# Fitting a two-helix minibinder to a cAMP-binding domain

The target is a cAMP-binding domain from the Bacteroidota/Chlorobiota group, of the kind found in CRP and the regulatory subunits of cAMP-dependent protein kinases.

Target sequence: MKSIYTVIQQMINISHPEWLEFSGKTQERKFKRNELLSSPGTVPHEIFFIEHGIVRVIITDKAGTEHTVHFALENQFIADYTSFLLQEPSLYSIQALEETTTVVLPREAIEWGYTNLKDGQKLGRLIAEFYFIYQDNRVRNIYARTPKERYDSITQVFPNIHNRVPQHMIASYLGISPVHLSRLKKSDR

Starting binder, 65 residues: NRDSEFLREFRKVLREYRRELRDFIENFEFDDDDDDDIPEKFLEAELEILEKLRRDYRELLREFR

Predicted structure:
């Protein structure tokens, strides 16, 4: 039943006793719909793993306009990873879009794992690798693609997203207007 | 060790990326002509910053193979 254990086992060799010790340093947190997991201007001290729910990542520009730059769903890690690694104030908001249950990995737990797990030396490199794959997926899914192609691909990356996320947030992620998204949905039937 | 060296170099890459992103966020402006292209203009600028991050990271990976 612990889906985070399964995900971590795919990344590193971790014995069950090691997992019991590591997981004892994590905690479960719930977030209500619209609640922030992370706020711009605060230094992030933790990474989240989503057990159930969905979140978005937001950049708010100087005019106050929100730009949705990413989503994260069940069995995914999410953080302002750049600010977390640098220990600098976040540039993003991370917001729950529905009731969301997470496993919280505090920085101290990750540093403990780096030192105390047999495979712990790989952890920092694997975190960096997952962060790169995360950003690379956004570039590849959007770059040099038409609005229609972007629209067609989004449900392969984020299953069932049209039923879970308001349309204007999806449109923002795809870099198109809400009116344009509505037209694409209508032609898709 | 090589994993520690990798993380140090990766942090340098991230520091540059964060600086560029912060500058972008603080200076992003668009014409008030207000057709439907504001999300596309934001995305285009963001993607340029992400493309640089992607290139720098791939170069780092080659160095540490």
């Amino acid at each position: 039943m612990k889906s985070i254990y399964t995900v971590i086992q795919q990344m590193i060799n971790i014995s069950h006793p090691e997992w019991l010790e590591f997981s004892g340093k994590t905690q479960e947190r719930k977030f209500k719909r619209n609640e922030l997991l992370s706020s711009p201007g605060t230094v992030p001290h933790e990474i989240f793993f989503i057990e159930h729910g969905i979140v978005r990542v937001i950049i708010t520009d100087k005019a106050g306009t929100e730009h949705t730059v990413h989503f994260a769903l069940e069995n995914q890690f999410i953080a302002d990873y750049t600010s977390f690694l640098l220990q600098e104030p976040s540039l993003y908001s991370i917001q729950a879009l529905e009731e969301t249950t997470t496993v919280v990995l505090p920085r101290e737990a990750i540093e403990w794992g780096y030192t105390n797990l047999k495979d712990g030396q790989k952890l920092g490199r694997l975190i960096a690798e997952f962060y790169f794959i995360y950003q690379d997926n956004r570039v590849r899914n959007i770059y040099a693609r038409t609005p229609k192609e972007r629209y067609d691909s989004i449900t392969q990356v984020f299953p069932n997203i049209h039923n879970r996320v308001p349309q204007h947030m999806i449109a923002s992620y795809l870099g198109i207007s809400p009116v344009h998204l509505s037209r694409l949905k209508k032609s898709d039937r | 060790n090589r994993d520690s060296e990798f993380l140090r170099e990766f942090r340098k890459v991230l520091r540059e990326y964060r600086r560029e992103l912060r500058d972008f966020i603080e200076n992003f402006e668009f014409d008030d002509d207000d057709d439907d292209d504001i999300p596309e203009k934001f995305l285009e600028a963001e993607l340029e910053i992400l493309e640089k991050l992607r290139r720098d990271y791939r170069e780092l990976l080659r160095e540490f193979r």

The binder's first helix lies along target Leu85, Leu86 and the loop carrying Glu88 and Leu91. Its second helix runs past target Ile142, Arg138, Asp136 and Phe132. Every structure and outcome here is computed, not measured.

Each step makes several swaps in the reference, the best design so far. Residues belong to the binder unless marked as the target's.

## The first helix and its neighbours

Step 1. Does swapping arginine 11 to tyrosine, glutamate 26 to aspartate, leucine 53 to tryptophan and phenylalanine 64 to tyrosine disrupt association with the target?

Result: Yes, predicted association is severely disrupted. Arg11 originally rests against target Leu86, while the other three only graze the surface. The variant cannot be placed reliably, so contacts do not explain the loss.

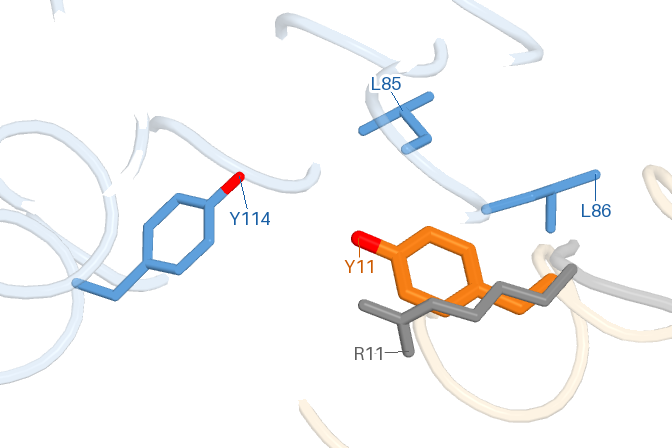
Arginine 11 to tyrosine near target Leu85, Leu86 and Tyr114, with the old side chain gray, the new one orange and target residues blue. These views use one predicted model apiece and draw its polar contacts as dashes; the text counts only contacts that most of the models share.

Step 2. Does binding rise after arginine 18 to alanine, leucine 43 to valine and glutamate 51 to aspartate?

Result: No, predicted binding falls sharply. Arg18 forms a salt bridge with target Glu88 and a hydrogen bond to the backbone of target Pro89, while Leu43 covers target Ile142 and Gly175. Shorter side chains may leave both patches bare, though there is no dependable model to check.

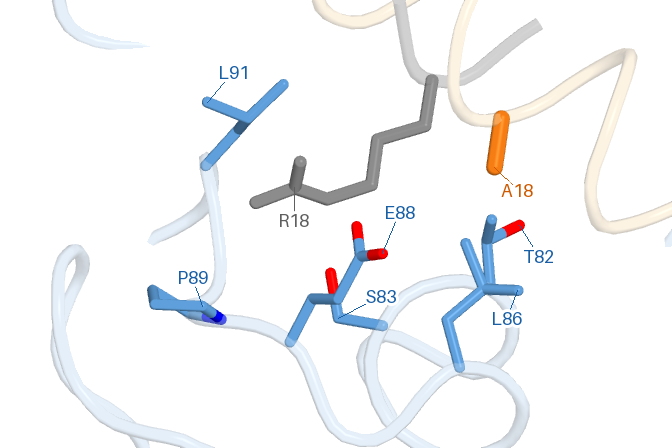
Arginine 18 to alanine beside target Glu88, Pro89 and Leu91.

Step 3. Good or bad for binding: arginine 18 to methionine, leucine 21 to phenylalanine, leucine 47 to valine and arginine 58 to lysine?

Result: Bad, by prediction. Met18 stays against target Thr82 and Leu91 but loses both polar links to the loop. Phe21 adds target Ile59 and Val47 adds target Tyr143, apparently without making up the difference.

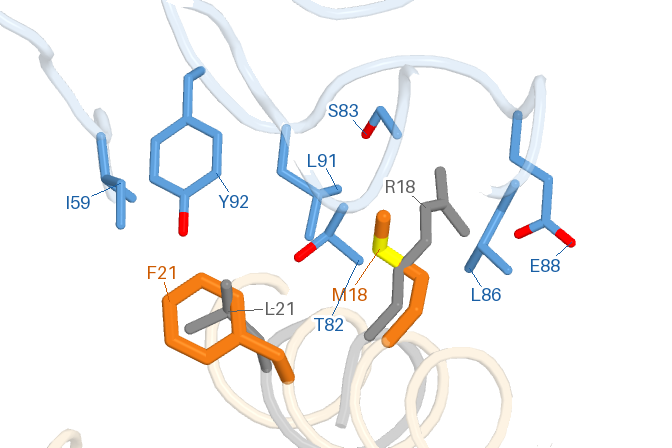
Arginine 18 to methionine and leucine 21 to phenylalanine, with target Ile59, Glu88 and Leu91.

Step 4. Do isoleucine 25 to glutamine, aspartate 36 to serine and tyrosine 57 to arginine make a weaker or stronger partner?

Result: Weaker, the prediction suggests. Gln25 trades contact with target Leu91 for hydrogen bonds to the target backbone, and Arg57 gains a salt bridge with target Asp136. These bonds may not repay the cost of taking polar groups out of water beside hydrophobic residues.

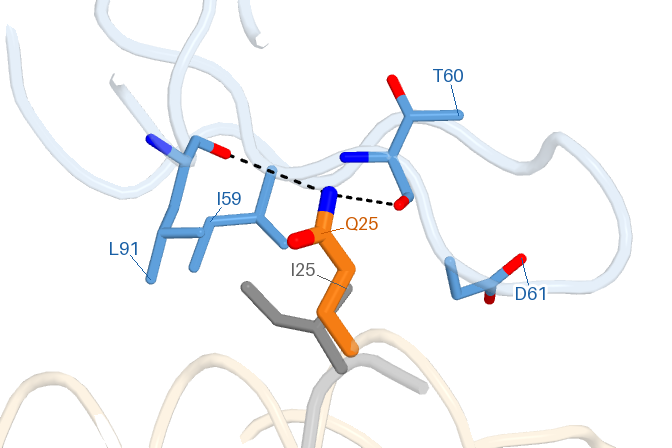
Isoleucine 25 to glutamine near target Ile59, Thr60 and Leu91.

## The target's Glu88 to Tyr92 loop

Step 5. Do aspartate 3 to asparagine, tyrosine 17 to phenylalanine and arginine 18 to histidine disrupt association?

Result: No, modelled association is about the same, and the swaps are not kept. Phe17 loses the hydrogen bond to target Tyr92. His18 gives up the salt bridge but keeps the bond to target Pro89 and adds one to target Ser83, suggesting that the charge pair is replaceable.

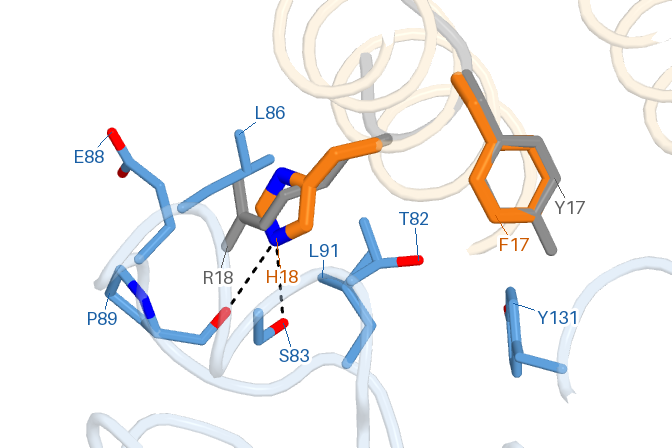
Arginine 18 to histidine and tyrosine 17 to phenylalanine, with target Thr82, Ser83 and Pro89.

Step 6. Does binding rise after serine 4 to glutamate, leucine 21 to phenylalanine and arginine 22 to leucine?

Result: No, computed binding drops steeply. The hydrogen bond from Ser4 to target Tyr114 disappears, Phe21 meets target Ile59 instead of Tyr92, and the binder shifts. Phe21 also features in step 3, so its bulk may fit poorly, although neither step isolates it.

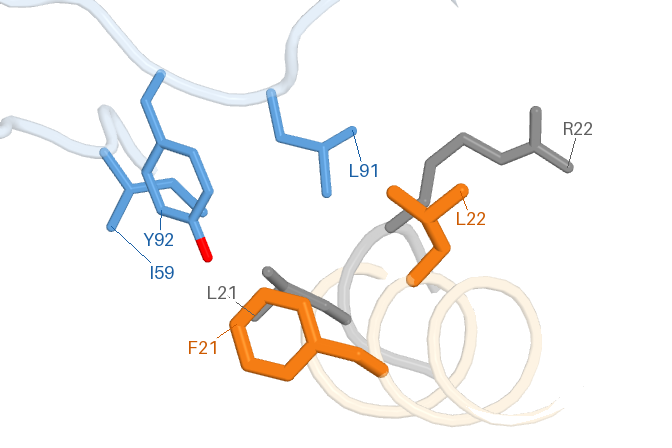
Leucine 21 to phenylalanine and arginine 22 to leucine, with target Ile59, Leu91 and Tyr92.

Step 7. Good or bad for binding: arginine 18 to tyrosine, arginine 22 to lysine and tyrosine 57 to leucine?

Result: Good, by prediction, and this variant replaces the start as the reference. Tyr18 loses the salt bridge but still lies against target Leu86 and Leu91 and bonds to the backbone of target Pro89. A ring with a polar tip plausibly suits that mixed surface. Lys22 stays on target Leu91, while Leu57 touches target Tyr131 as well as Phe132, so credit may be shared.

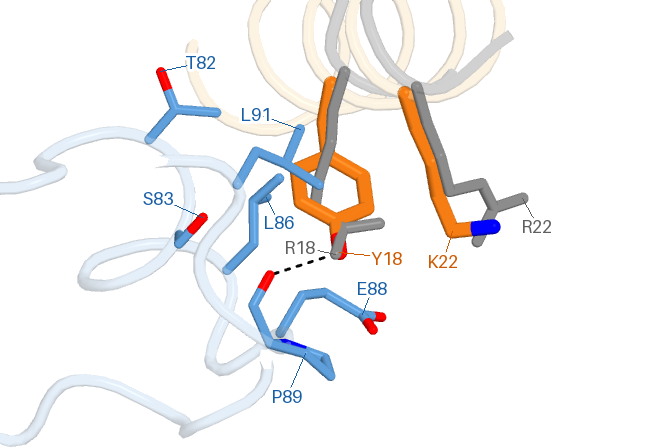
Arginine 18 to tyrosine and arginine 22 to lysine, with target Leu86, Pro89 and Leu91.

## The central patch and the second helix

Step 8. Do leucine 14 to glutamine, glutamate 51 to lysine and arginine 58 to glutamate make a weaker or stronger partner?

Result: Apparently neither in the prediction, so the reference stands. Gln14 occupies much the same spot as leucine and hydrogen-bonds to target Thr82 and Tyr131. Those partners may offset the cost of burying an amide.

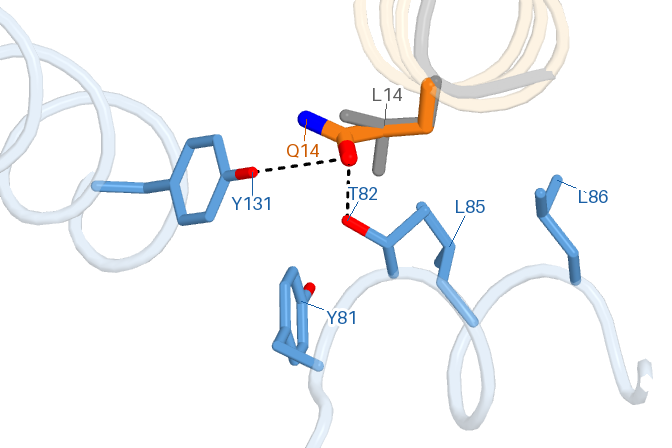
Leucine 14 to glutamine among target Thr82, Leu86 and Tyr131.

Step 9. Do phenylalanine 42 to asparagine, leucine 53 to valine, arginine 54 to tyrosine and phenylalanine 64 to glutamate disrupt association?

Result: Yes, predicted association suffers greatly. In the reference, Phe42 covers target Ile59 and His67, and Arg54 pairs with target Asp136. Removing that ring and that charge could both hurt, but the variant's placement is too uncertain to tell.

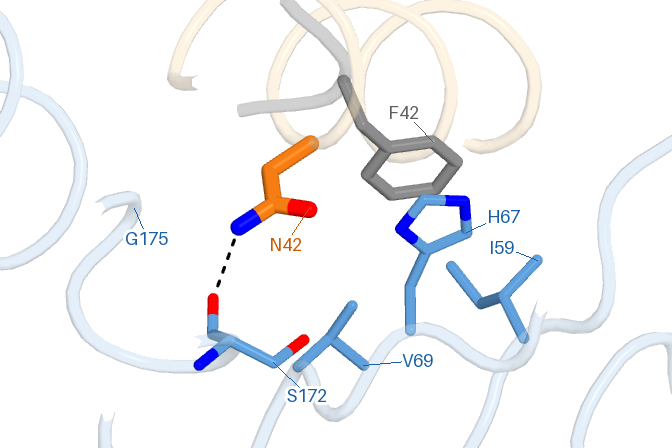
Phenylalanine 42 to asparagine near target Ile59, His67 and Val69.

Step 10. Does binding rise after leucine 14 to phenylalanine, glutamate 29 to isoleucine and leucine 43 to tyrosine?

Result: No, it is expected to fall a long way. Phe14 loses target Leu86 and Tyr131, Tyr43 loses target Ile142, and Ile29 cannot keep the salt bridge to target Lys62. The rings may be too bulky for spaces that leucine fits.

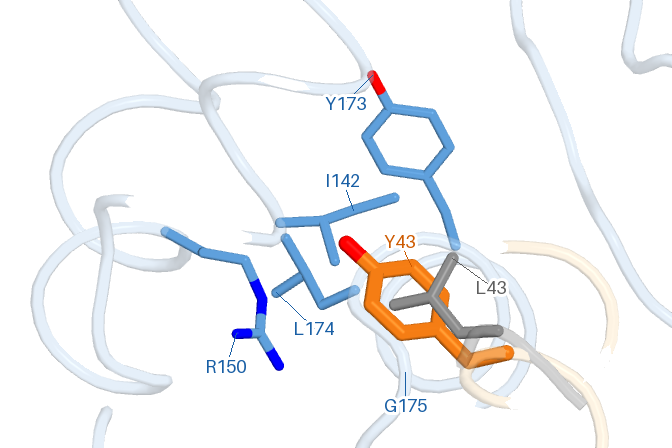
Leucine 43 to tyrosine near target Ile142, Leu174 and Gly175.

Step 11. Good or bad for binding: leucine 14 to asparagine, leucine 47 to methionine and arginine 54 to leucine?

Result: Neither, as modelled, and the reference is unchanged. Asn14 finds a hydrogen bond to target Thr82, much as glutamine does. Leu54 gives up its salt bridge but reaches target Phe132 and Gln135, and Met47 adds target Val139. The extra packing may balance the loss.

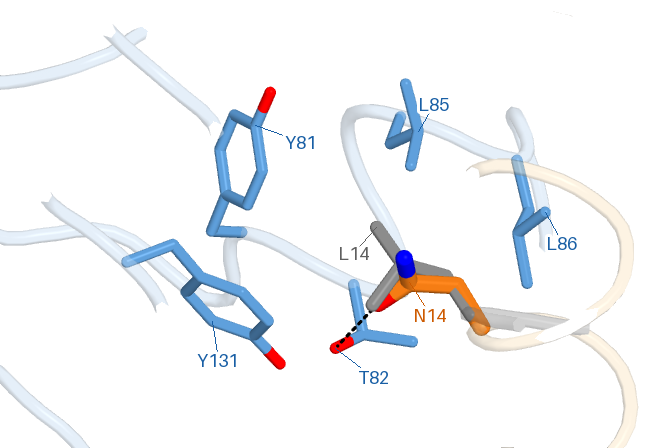
Leucine 14 to asparagine among target Thr82, Leu85 and Leu86.

## Along the target's Gly124 to Phe132 stretch

Step 12. Do leucine 7 to phenylalanine, tyrosine 17 to phenylalanine, leucine 21 to isoleucine and leucine 61 to methionine make a weaker or stronger partner?

Result: Stronger, the prediction suggests, and all four swaps enter the reference. Phe7 extends from target Gly124 onto Arg125, and flexible Met61 adds target Ala128. Better coverage around these small target residues may outweigh Phe17 losing the bond to target Tyr92 and Ile21 only brushing the loop.

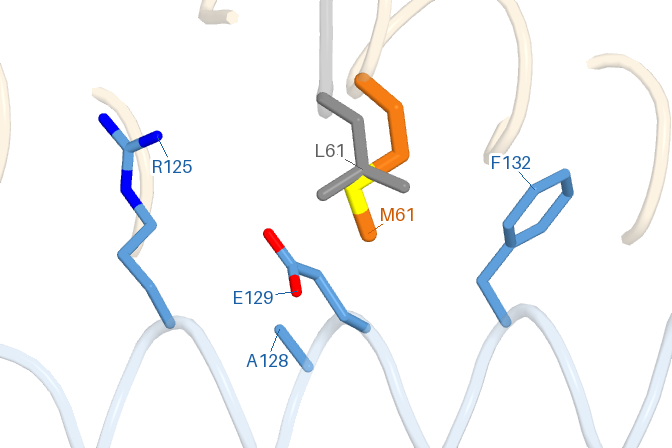
Leucine 61 to methionine beside target Ala128, Glu129 and Phe132.

Step 13. Do leucine 14 to phenylalanine, phenylalanine 42 to asparagine and arginine 58 to isoleucine disrupt association?

Result: Yes, computed association is badly disrupted. Phe14 again loses target Leu86 and Tyr131, Asn42 makes no lasting contact, and Ile58 forfeits a salt bridge with target Asp136. Any of these could contribute.

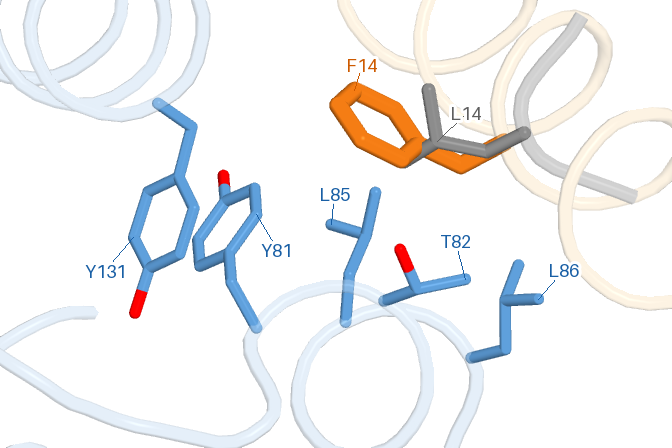
Leucine 14 to phenylalanine among target Tyr81, Leu86 and Tyr131.

## The target's loops around Leu91 and Ile59

Step 14. Does binding rise after phenylalanine 17 to tyrosine, tyrosine 18 to arginine, glutamate 51 to isoleucine and leucine 57 to phenylalanine?

Result: No, predicted binding falls. Tyr17 regains its bond to target Tyr92, but Arg18 returns without its salt bridge and Phe57 slips off target Tyr131. This fits the idea that Tyr18, Leu57 or both help in step 7.

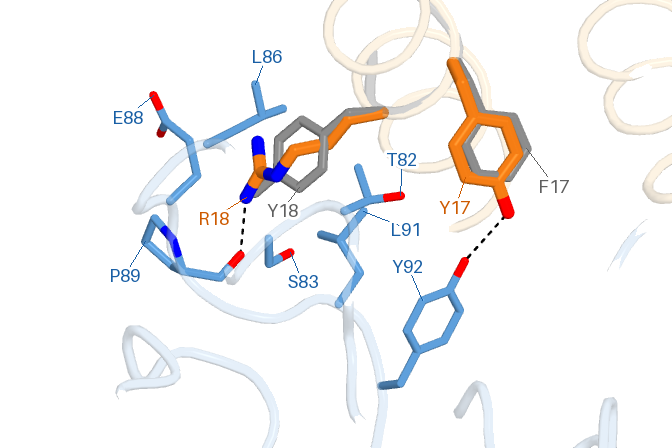
Tyrosine 18 to arginine and phenylalanine 17 to tyrosine, with target Glu88, Pro89 and Tyr92.

Step 15. Good or bad for binding: phenylalanine 7 to tryptophan, phenylalanine 10 to leucine, tyrosine 18 to lysine and phenylalanine 30 to proline?

Result: Bad, as modelled. Lys18 forms a salt bridge with target Glu88, yet Trp7 loses target Arg125 and the smaller Leu10 no longer reaches target Leu85 or Tyr131. Lost packing may outweigh the new charge pair. Position 30 stays away from the interface.

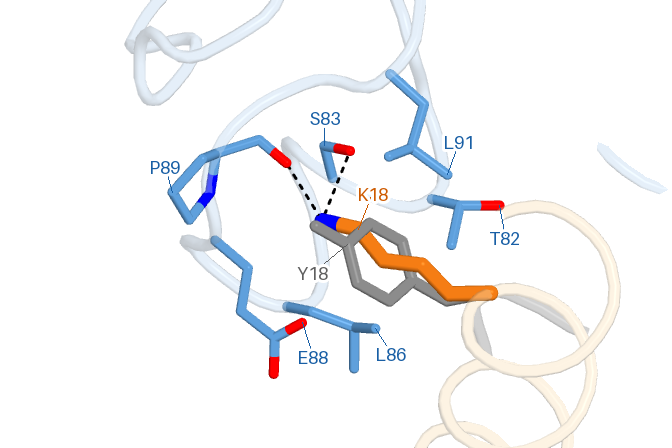
Tyrosine 18 to lysine beside target Ser83, Glu88 and Pro89.

Step 16. Do arginine 2 to lysine, isoleucine 25 to proline and leucine 53 to isoleucine make a weaker or stronger partner?

Result: Weaker, by prediction. Pro25 keeps target Ile59 and adds Leu91, but Tyr18 and Lys22 both leave that leucine, perhaps because proline distorts the helix. Ile53 also loses target Gln135.

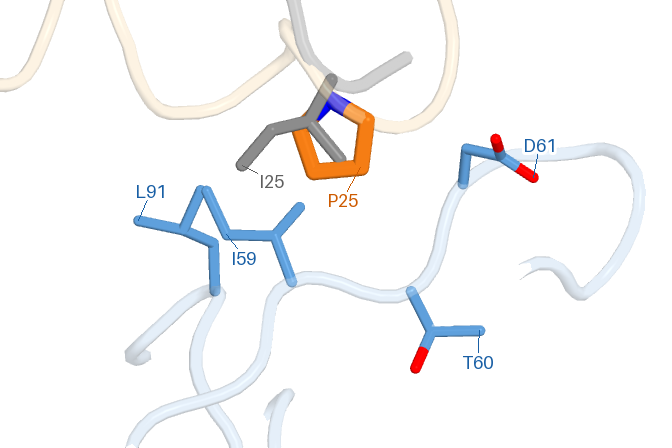
Isoleucine 25 to proline near target Ile59, Asp61 and Leu91.

## The whole interface

The best design is the one from step 12, predicted to bind far better than the start. It carries Tyr18, Lys22 and Leu57 from step 7, plus Phe7, Phe17, Ile21 and Met61.

Final sequence: NRDSEFFREFRKVLREFYREIKDFIENFEFDDDDDDDIPEKFLEAELEILEKLRRDLRELMREFR

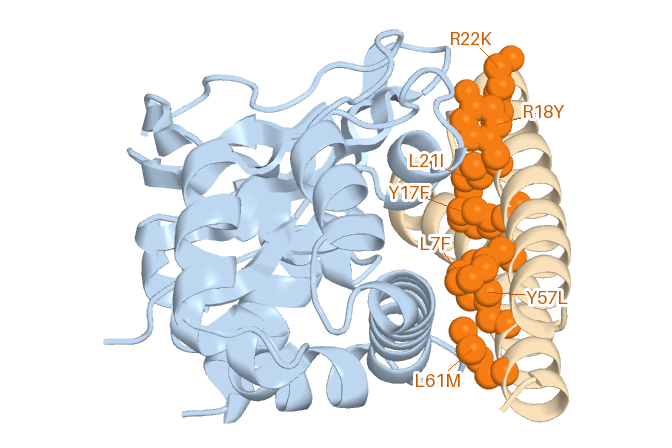
The final complex, with the target pale blue, the binder pale orange and side chains that differ from the start as orange spheres.

Because swaps come in groups, preferences at single positions are inferences. On the first helix, the predictions favor phenylalanines at 7 and 10, and a tyrosine at 18 that both covers the target's loop and bonds to its backbone. Position 14 suits leucine and tolerates amides that reach target Thr82.

On the second helix, they favor Phe42 and Leu43 as hydrophobic anchors, with Leu53, Leu57 and Met61 along target Tyr131 and Phe132. Glu46 pairs with target Arg138, and Arg54 and Arg58 with target Asp136, although each arginine is replaced in a variant that holds level.

The predictions argue against phenylalanine at 14 or 21, glutamine or proline at 25, asparagine at 42, and valine or tyrosine at 43. Overall, they favor well-fitted packing over an extra salt bridge gained at its expense.